Side-chain changes in a nanobody against an integron gene cassette protein

The target is a bacterial integron gene cassette protein: MQQFTIYIDVDDTLIRTCSGKHIRIPATINHIKELKQQGAMLYCWSSGGADYARMIAEELNISDLFVAFLPKPNMLLDDQNVNDWKYLIQVHPISIPCDSKSLDDYRQQLIDRASRCF

The starting binder is a nanobody: QLQLVESGGGLVQAGGSLRLSCTASGRAHLFGWFRQGPGKEREFVARIDLYFGSPYYADSVKGRFTISRDNAKNTLYLQMNSLKSEDTAVYYCAAQPAYSTSVKDTSKSWGKGTRVTVSS

Here is the predicted structure of the unmutated complex.
């Protein structure tokens, strides 16, 4: 049985940058704390690189939530399109305040996707 | 292709119980049971997602049938309780192999089936 793994973006997800200042996005931060408490494994990644992602998480005092910090990839070498992966869903952070899903809700959504034609 | 071998079918009185087994030759992410009654199309009975272990049942069998697995033996079970005459069918095991990672891959491996007859 696989653990539920979540990759979490930095910019426009955990923070918004205005005039060089990092402004935290509390809805996302609170949501991922809840998901972690419910048993999710969290990874933080950024186009700005792993060191940048770690730096922001430390600034936010949430680095302990994450298993690791990663750059976002420039290339995926995979025989399937990401959109066709059975066990992947993408959630836009703007939906979090309007649709407060539990980890079990996300797991069911993933299962429904994977079993759609079965 | 995965090879699937069902067993456990037989004749049972209405109200009785029976357990079907299905042994698979390889790993799968989805297993299921389907059935085909006399003169009917094959219909879904139950499935279990082995990625998270979540079962799902057809409405006609909810509360009476339980799908489960033994990972060590790579074996799928269907516990059938409170059997009714309409449960009479050939029961087929089906699976999607673990290497089937695209939502566009709709193929299933099938067993040859095991006959269940429920007498009144």
């Amino acid at each position: 049985m696989q653990q539920f793994t979540i990759y979490i973006d930095v910019d426009d997800t955990l923070i918004r940058t205005c005039s060089g200042k990092h402004i935290r996005i509390p809805a996302t931060i609170n949501h991922i704390k809840e998901l972690k408490q419910q048993g999710a494994m969290l990874y933080c990644w950024s186009s700005g690189g792993a060191d940048y992602a770690r730096m922001i998480a430390e600034e936010l005092n949430i680095s302990d939530l994450f298993v690791a910090f990663l750059p976002k990839p420039n290339m995926l070498l995979d025989d399937q399109n990401v959109n066709d992966w059975k066990y992947l869903i993408q959630v836009h952070p703007i939906s979090i305040p309007c649709d407060s899903k539990s980890l079990d809700d996300y797991r069911q959504q993933l299962i429904d996707r994977a079993s759609r034609c079965f | 292709q995965l090879q699937l071998v069902e067993s456990g079918g037989g004749l049972v009185q209405a109200g009785g119980s029976l357990r079907l087994s299905c042994t698979a030759s390889g790993r799968a992410h989805l297993f299921g049971w389907f059935r085909q009654g006399p003169g009917k199309e094959r219909e879904f009975v139950a499935r279990i997602d082995l990625y998270f272990g979540s079962p799902y049942y057809a409405d006609s069998v909810k509360g009476r049938f339980t799908i489960s697995r033994d990972n060590a033996k790579n074996t799928l079970y269907l516990q059938m309780n409170s059997l009714k005459s309409e449960d009479t069918a050939v029961y087929y095991c089906a699976a999607q192999p673990a290497y089937s990672t695209s939502v566009k891959d709709t193929s299933k491996s099938w067993g040859k089936g095991t006959r269940v007859t429920v007498s009144s």

The site spans the target's N-terminus, the stretch from Gln80 to Tyr87, a helix carrying Arg107 to Ser115, and the tail ending in Phe118. Numbering runs sequentially along each chain, with no antibody scheme. All structures and binding effects here are computed, and none is measured. Each design alters the baseline, meaning the best binder so far.

1. What does valine in place of Ala94 do? The design ranks worse, and alanine stays. Ala94 only grazes the target's Phe118, and with valine the binder cannot be placed reliably. There may be too little room for a branched side chain.

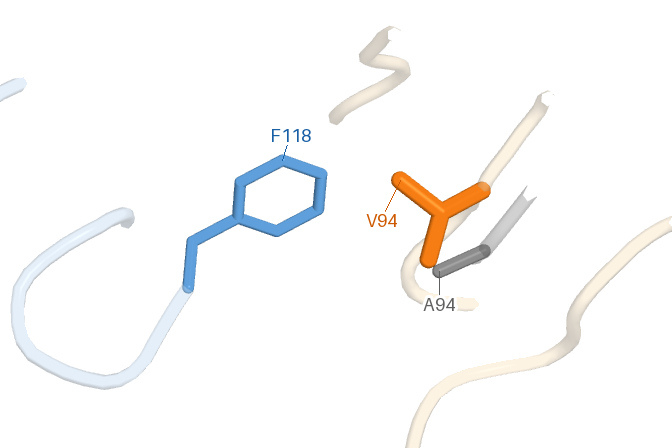
Valine in place of Ala94 near target Phe118, with the old side chain gray, the new one orange and the target blue. Here and below, any dashes link polar atoms that lie close in one sampled model; the text goes by what most predictions agree on, which may be fewer bonds.

2. How about tyrosine in place of His29 and glutamate in place of Arg47? Predicted binding is weaker, so neither is kept. His29 rests on target Tyr87, while Arg47 hydrogen-bonds to target Ser115 and lies against Phe118. The charge reversal could be costly, but no dependable complex emerges, and either change may be responsible.

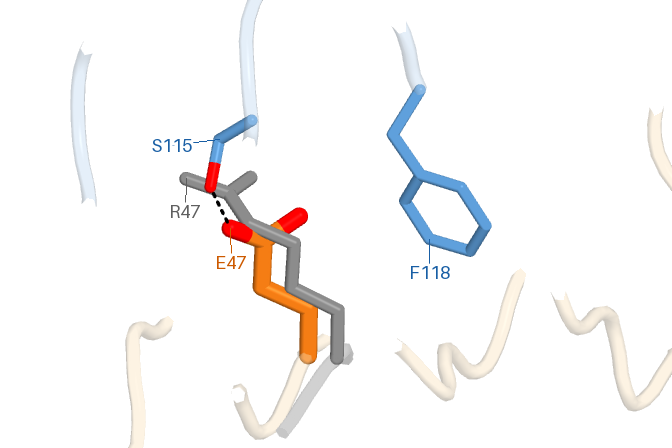
Glutamate in place of Arg47, with target Ser115 and Phe118.

3. Does threonine in place of Gln96 matter? It ranks about the same, leaving the baseline as it is. Threonine keeps the contact with target Phe118 but gives up the hydrogen bond to Lys86, which suggests that this bond adds little.

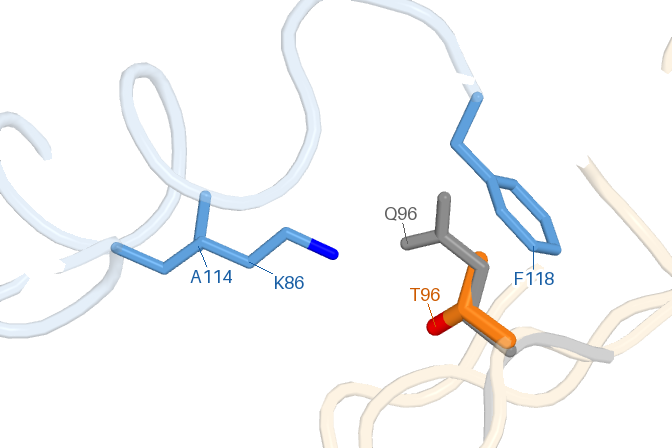
Threonine in place of Gln96, with target Lys86, Ala114 and Phe118.

4. What happens with methionine in place of Phe31? This design ranks better and becomes the baseline. Both side chains merely brush target Phe118, so their contacts do not explain the gain. Flexible methionine may let the surrounding binder loop settle more comfortably.

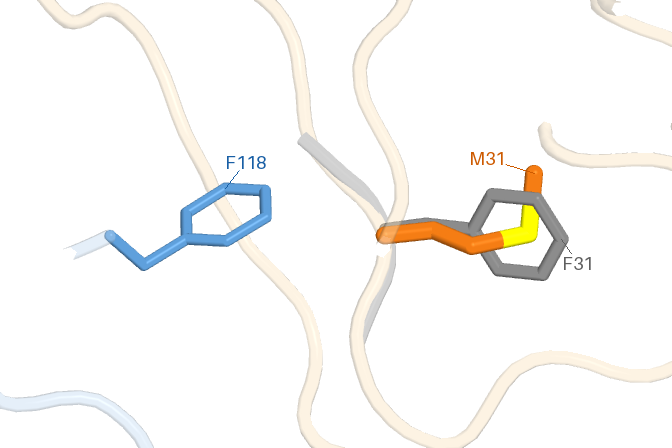
Methionine in place of Phe31, near target Phe118.

5. What about tryptophan in place of Tyr51, with aspartate in place of both Ser100 and Thr101? The combination ranks worse and is dropped. Tryptophan keeps tyrosine's contacts, and the backbone bonds to target Lys86 survive. However, Asp100 loses serine's side-chain bond to that lysine, and Asp101 sits near the target's Asp78 and Asp79, where like charges plausibly repel.

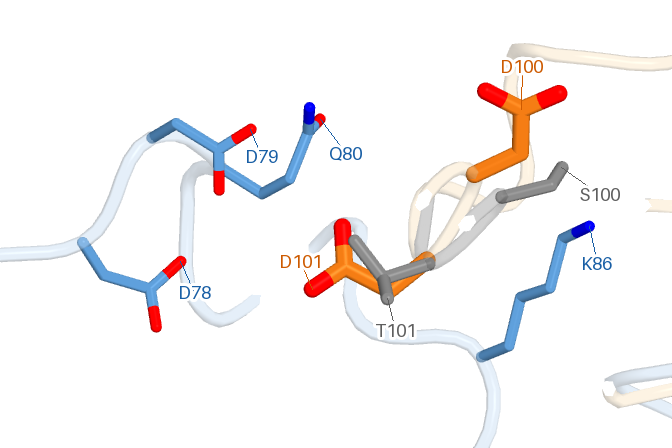
Aspartate in place of Ser100 and Thr101, with target Asp78, Asp79, Gln80 and Lys86.

6. How do aspartate in place of Leu30 and leucine in place of Tyr51 fare? They rank far worse, and the baseline stands. Leu30 lies against target Ser115 and Phe118, and Tyr51 against target Gln2 and Tyr87. The variant has no trustworthy bound structure, but a charge beside Phe118 or the loss of a ring beside Tyr87 could each hurt.

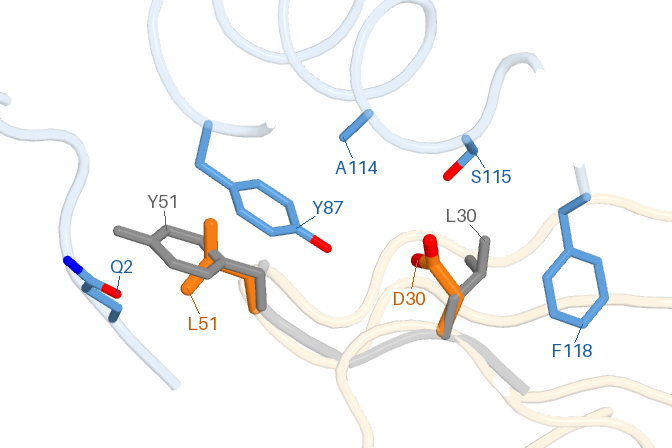
Leucine in place of Tyr51 and aspartate in place of Leu30, with target Gln2, Tyr87, Ser115 and Phe118.

7. What follows from threonine in place of Ala28, arginine in place of His29 and isoleucine in place of Gln96? The ranking is essentially unchanged, and none carries forward. Position 28 still makes no lasting contact. Arg29 and Ile96 keep touching target Tyr87 and Phe118 respectively, but lose their predecessors' hydrogen bonds. Among other shifts, binder Arg47 trades its bond to target Ser115 for a salt bridge with Asp112, so gains may offset losses.

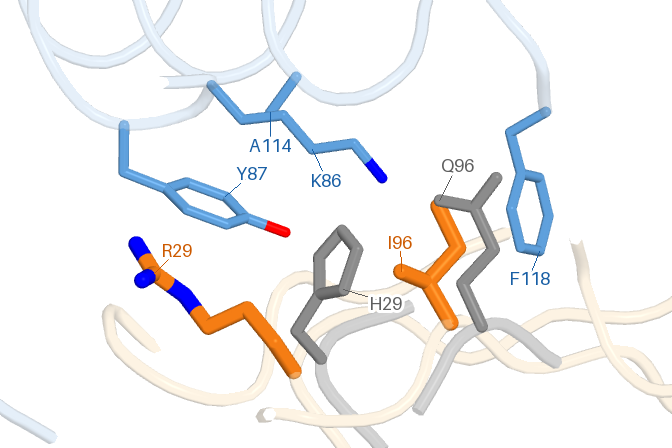
Isoleucine in place of Gln96 and arginine in place of His29, with target Lys86, Tyr87 and Phe118.

8. What is the effect of arginine in place of Gly32? The design is predicted to bind far more weakly, so glycine remains. Gly32 sits just within reach of target Phe118. A long, charged side chain probably cannot fit there, though no reliable complex is available to show it.

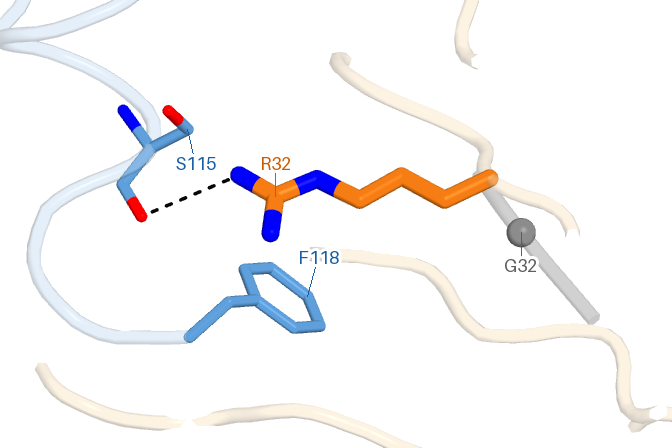
Arginine in place of Gly32, with target Ser115 and Phe118.

9. And aspartate in place of Gln96? It ranks far worse and is set aside. Aspartate turns the hydrogen bond with target Lys86 into a salt bridge and still touches Phe118, but binder His29 loses its hydrogen bonds to Lys86 and Tyr87. Since neutral threonine is tolerated here, burying a charge may cost more than the salt bridge repays.

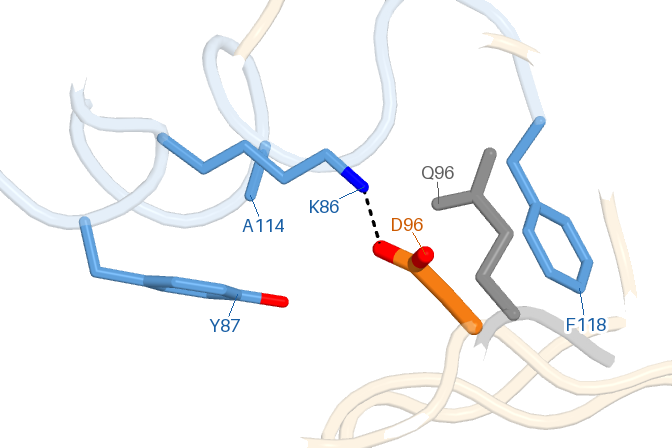
Aspartate in place of Gln96, with target Lys86, Tyr87 and Phe118.

10. Where do tyrosine in place of Met31 and phenylalanine in place of Thr101 lead? To weaker predicted binding, so the baseline holds. Tyr31, like methionine, hardly reaches target Phe118. Phe101 keeps the backbone bond to target Lys86 and adds contact with Tyr87, but binder His29 loses its hydrogen bonds to both. The added rings may crowd the histidine.

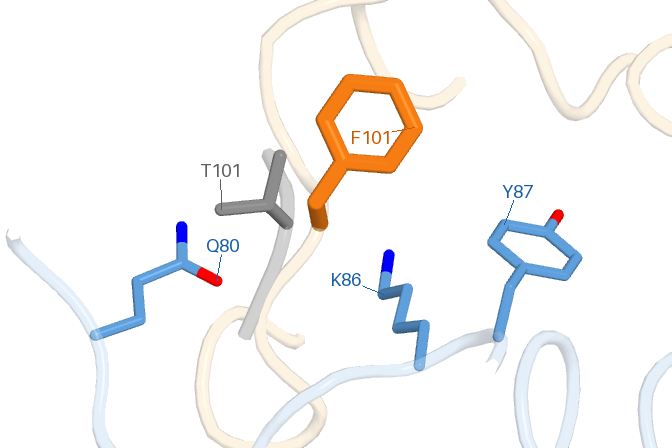
Phenylalanine in place of Thr101, with target Gln80, Lys86 and Tyr87.

11. What comes of serine in place of Arg47 and methionine in place of Ser54? The pair ranks worse and is not kept. Met54 reaches target Arg107, where serine only skims Ile111. Short Ser47 still meets target Phe118 but loses Ser115, and binder Asp49 loses its bond to Tyr87. Those losses may outweigh the new contact.

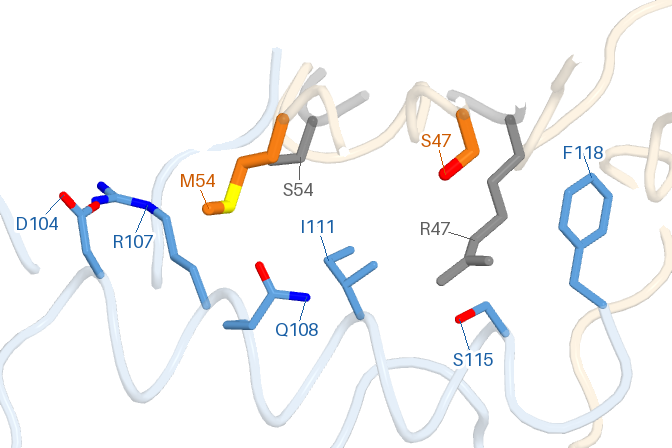
Serine in place of Arg47 and methionine in place of Ser54, with target Arg107, Ile111, Ser115 and Phe118.

12. How does the binder take phenylalanine in place of Tyr51 and asparagine in place of Phe52? It ranks far worse, and both are discarded. Tyr51 lies against target Gln2 and Tyr87, while Phe52 nestles among target Phe4, Tyr87, Arg107, Leu110 and Ile111. Small, polar asparagine seems a poor match for that greasy patch, although the variant yields no convincing complex and neither change is tested alone.

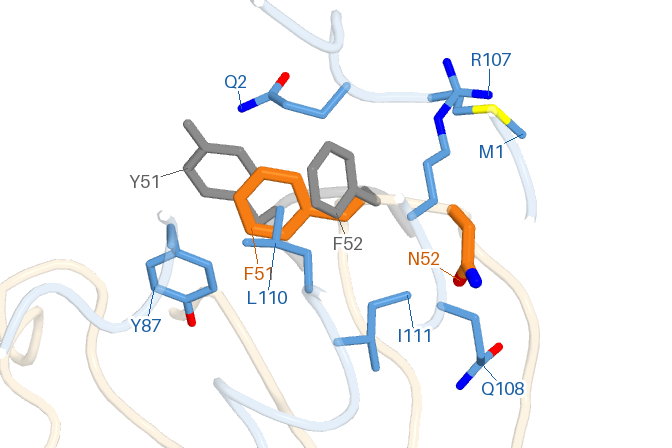
Asparagine in place of Phe52 and phenylalanine in place of Tyr51, with target Gln2, Tyr87, Arg107, Leu110 and Ile111.

13. What about methionine in place of Asp49, leucine in place of Gln96 and tyrosine in place of Val103? Predicted binding is far weaker, and the baseline stays. The first two changes remove groups that hydrogen-bond to target Tyr87 and Lys86. Tyrosine may also be too bulky for valine's spot among target Asp84, Lys86 and Arg113. With the binder's placement uncertain, the cause remains open.

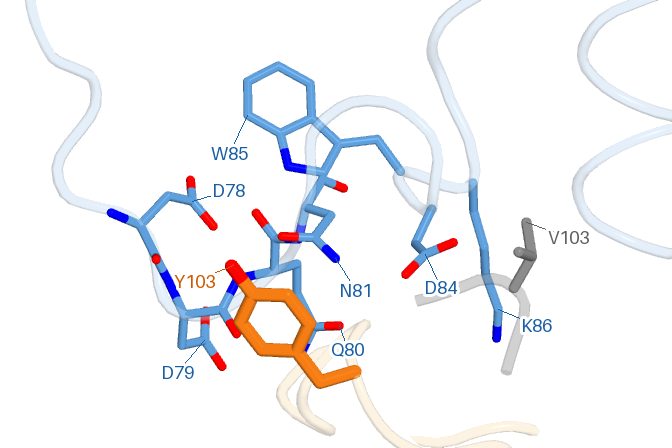
Tyrosine in place of Val103, overlaid on the earlier design's bound position, with target Asp84, Trp85 and Lys86.

14. What about asparagine in place of Asp49, tryptophan in place of Tyr51 and leucine in place of Val103? This design is predicted to bind more tightly, and all three enter the baseline. Asn49 keeps the hydrogen bond to target Tyr87, and Trp51 keeps the backbone bond to Gln2. Leu103 retains valine's contacts and extends to target Arg116, while binder Ser54 and Thr101 gain hydrogen bonds to target Gln108 and Gln80 respectively. Adding reach while preserving these anchors may be what helps.

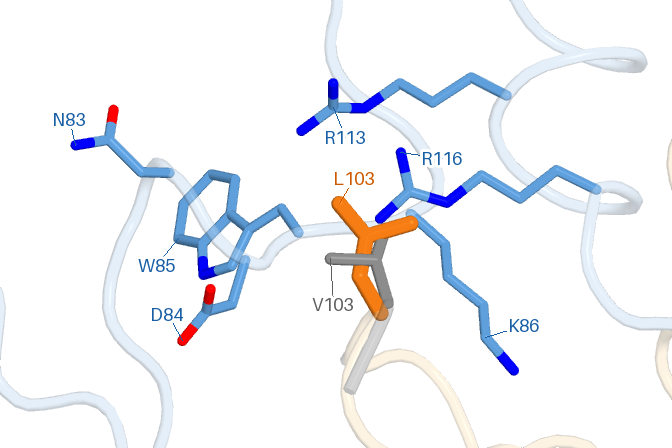
Leucine in place of Val103, with target Asp84, Lys86, Arg113 and Arg116.

15. What does going back to tyrosine in place of Trp51 do? The two designs rank about level, so tryptophan stays. Either ring lies against target Gln2 and Tyr87, with the same backbone bond. The previous gain therefore probably comes from Asn49, Leu103 or both.

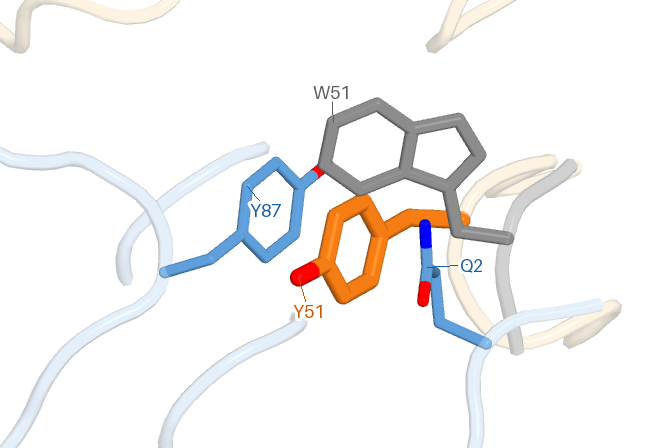
Tyrosine in place of Trp51, with target Gln2 and Tyr87.

16. How do aspartate in place of Gly53 and tryptophan in place of Gln96 fare? Together they rank better and form the new baseline. Gly53 grazes target Met1, whereas Asp53 has no consistent partner. Trp96 gives up glutamine's hydrogen bond but spreads across target Lys86, Ser115, Cys117 and Phe118. That broad packing is a plausible explanation, though the two changes are not separated.

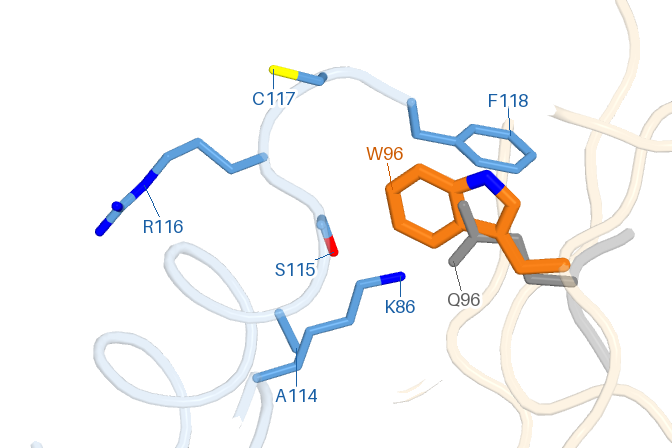
Tryptophan in place of Gln96, with target Lys86, Ser115, Cys117 and Phe118.

17. What happens with aspartate in place of Gly32, histidine in place of Asn49 and methionine in place of Leu103? The design ranks far worse and is dropped. No clear binding arrangement emerges. Aspartate, like arginine earlier, brings bulk and charge near target Phe118. The other changes could also disturb Asn49's bond to target Tyr87 or Leu103's fit against Asp84, Lys86 and Arg113.

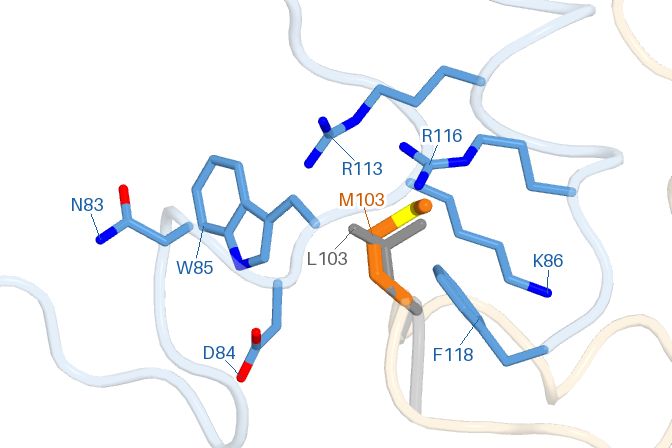
Methionine in place of Leu103, with target Asp84, Lys86 and Arg113.

18. What do methionine in place of Leu30 and serine in place of Ala95 bring? Much weaker predicted binding, so neither is adopted. Leu30 rests on target Ser115 and Phe118, and Ala95 lies at the fringe of Phe118. The variant cannot be positioned with confidence, hinting that this region is sensitive even to modest changes in shape or polarity.

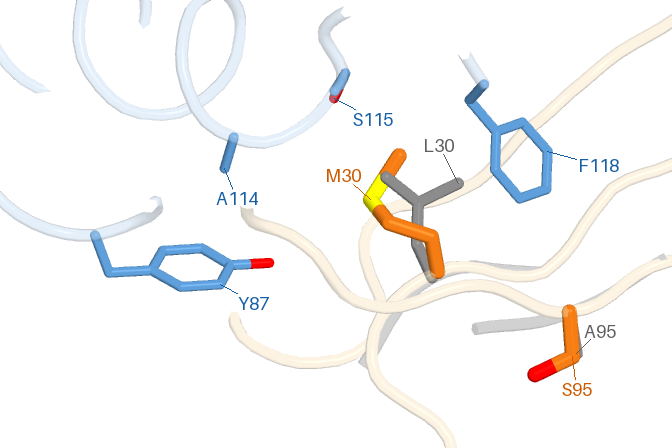
Methionine in place of Leu30 and serine in place of Ala95, overlaid on the earlier design's bound position, with target Tyr87, Ser115 and Phe118.

The best overall is design 16, which carries Met31, Asn49, Trp51, Asp53, Trp96 and Leu103. It ranks far better than the start and has a confidently predicted interface.

Its sequence is: QLQLVESGGGLVQAGGSLRLSCTASGRAHLMGWFRQGPGKEREFVARINLWFDSPYYADSVKGRFTISRDNAKNTLYLQMNSLKSEDTAVYYCAAWPAYSTSLKDTSKSWGKGTRVTVSS

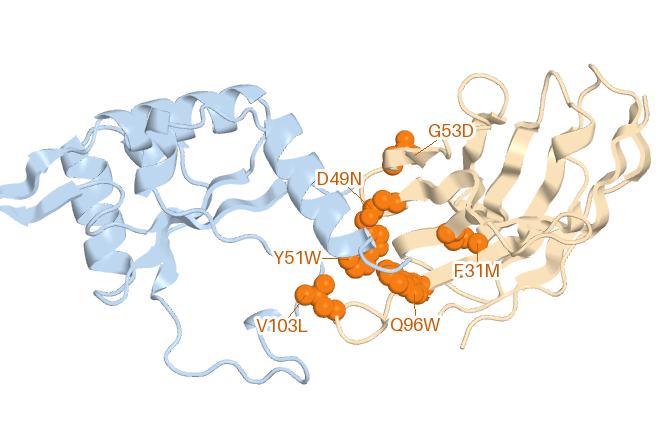
The whole final complex, with the target pale blue, the binder pale orange and side chains that differ from the start as orange spheres.

The predictions favor a binder that surrounds the target's Phe118, here using Leu30, Phe34, Arg47, Trp96 and Lys108. Binder position 96 accepts several neutral side chains, with a broad aromatic ring in the best design, but fares badly with aspartate. Nearby, the favored designs keep Gly32, Ala94 and Ala95 small and have methionine at 31.

Around the target's Tyr87 and the adjacent helix, they favor a hydrogen-bonding side chain at binder position 49, tyrosine or tryptophan at 51, and a hydrophobic ring at 52. Binder residues 100, 101 and 103 hold target Lys86 and Asp84 through backbone hydrogen bonds. Small, neutral polar side chains appear to suit the first two and a branched hydrophobic one the third, while binder Lys104 adds a salt bridge to Asp84.

The patterns to avoid, some inferred from combined changes, are new charges close to target Phe118, acids facing target Asp78 and Asp79, and a polar replacement for binder Phe52. An added contact, even a salt bridge, does not by itself mean tighter predicted binding.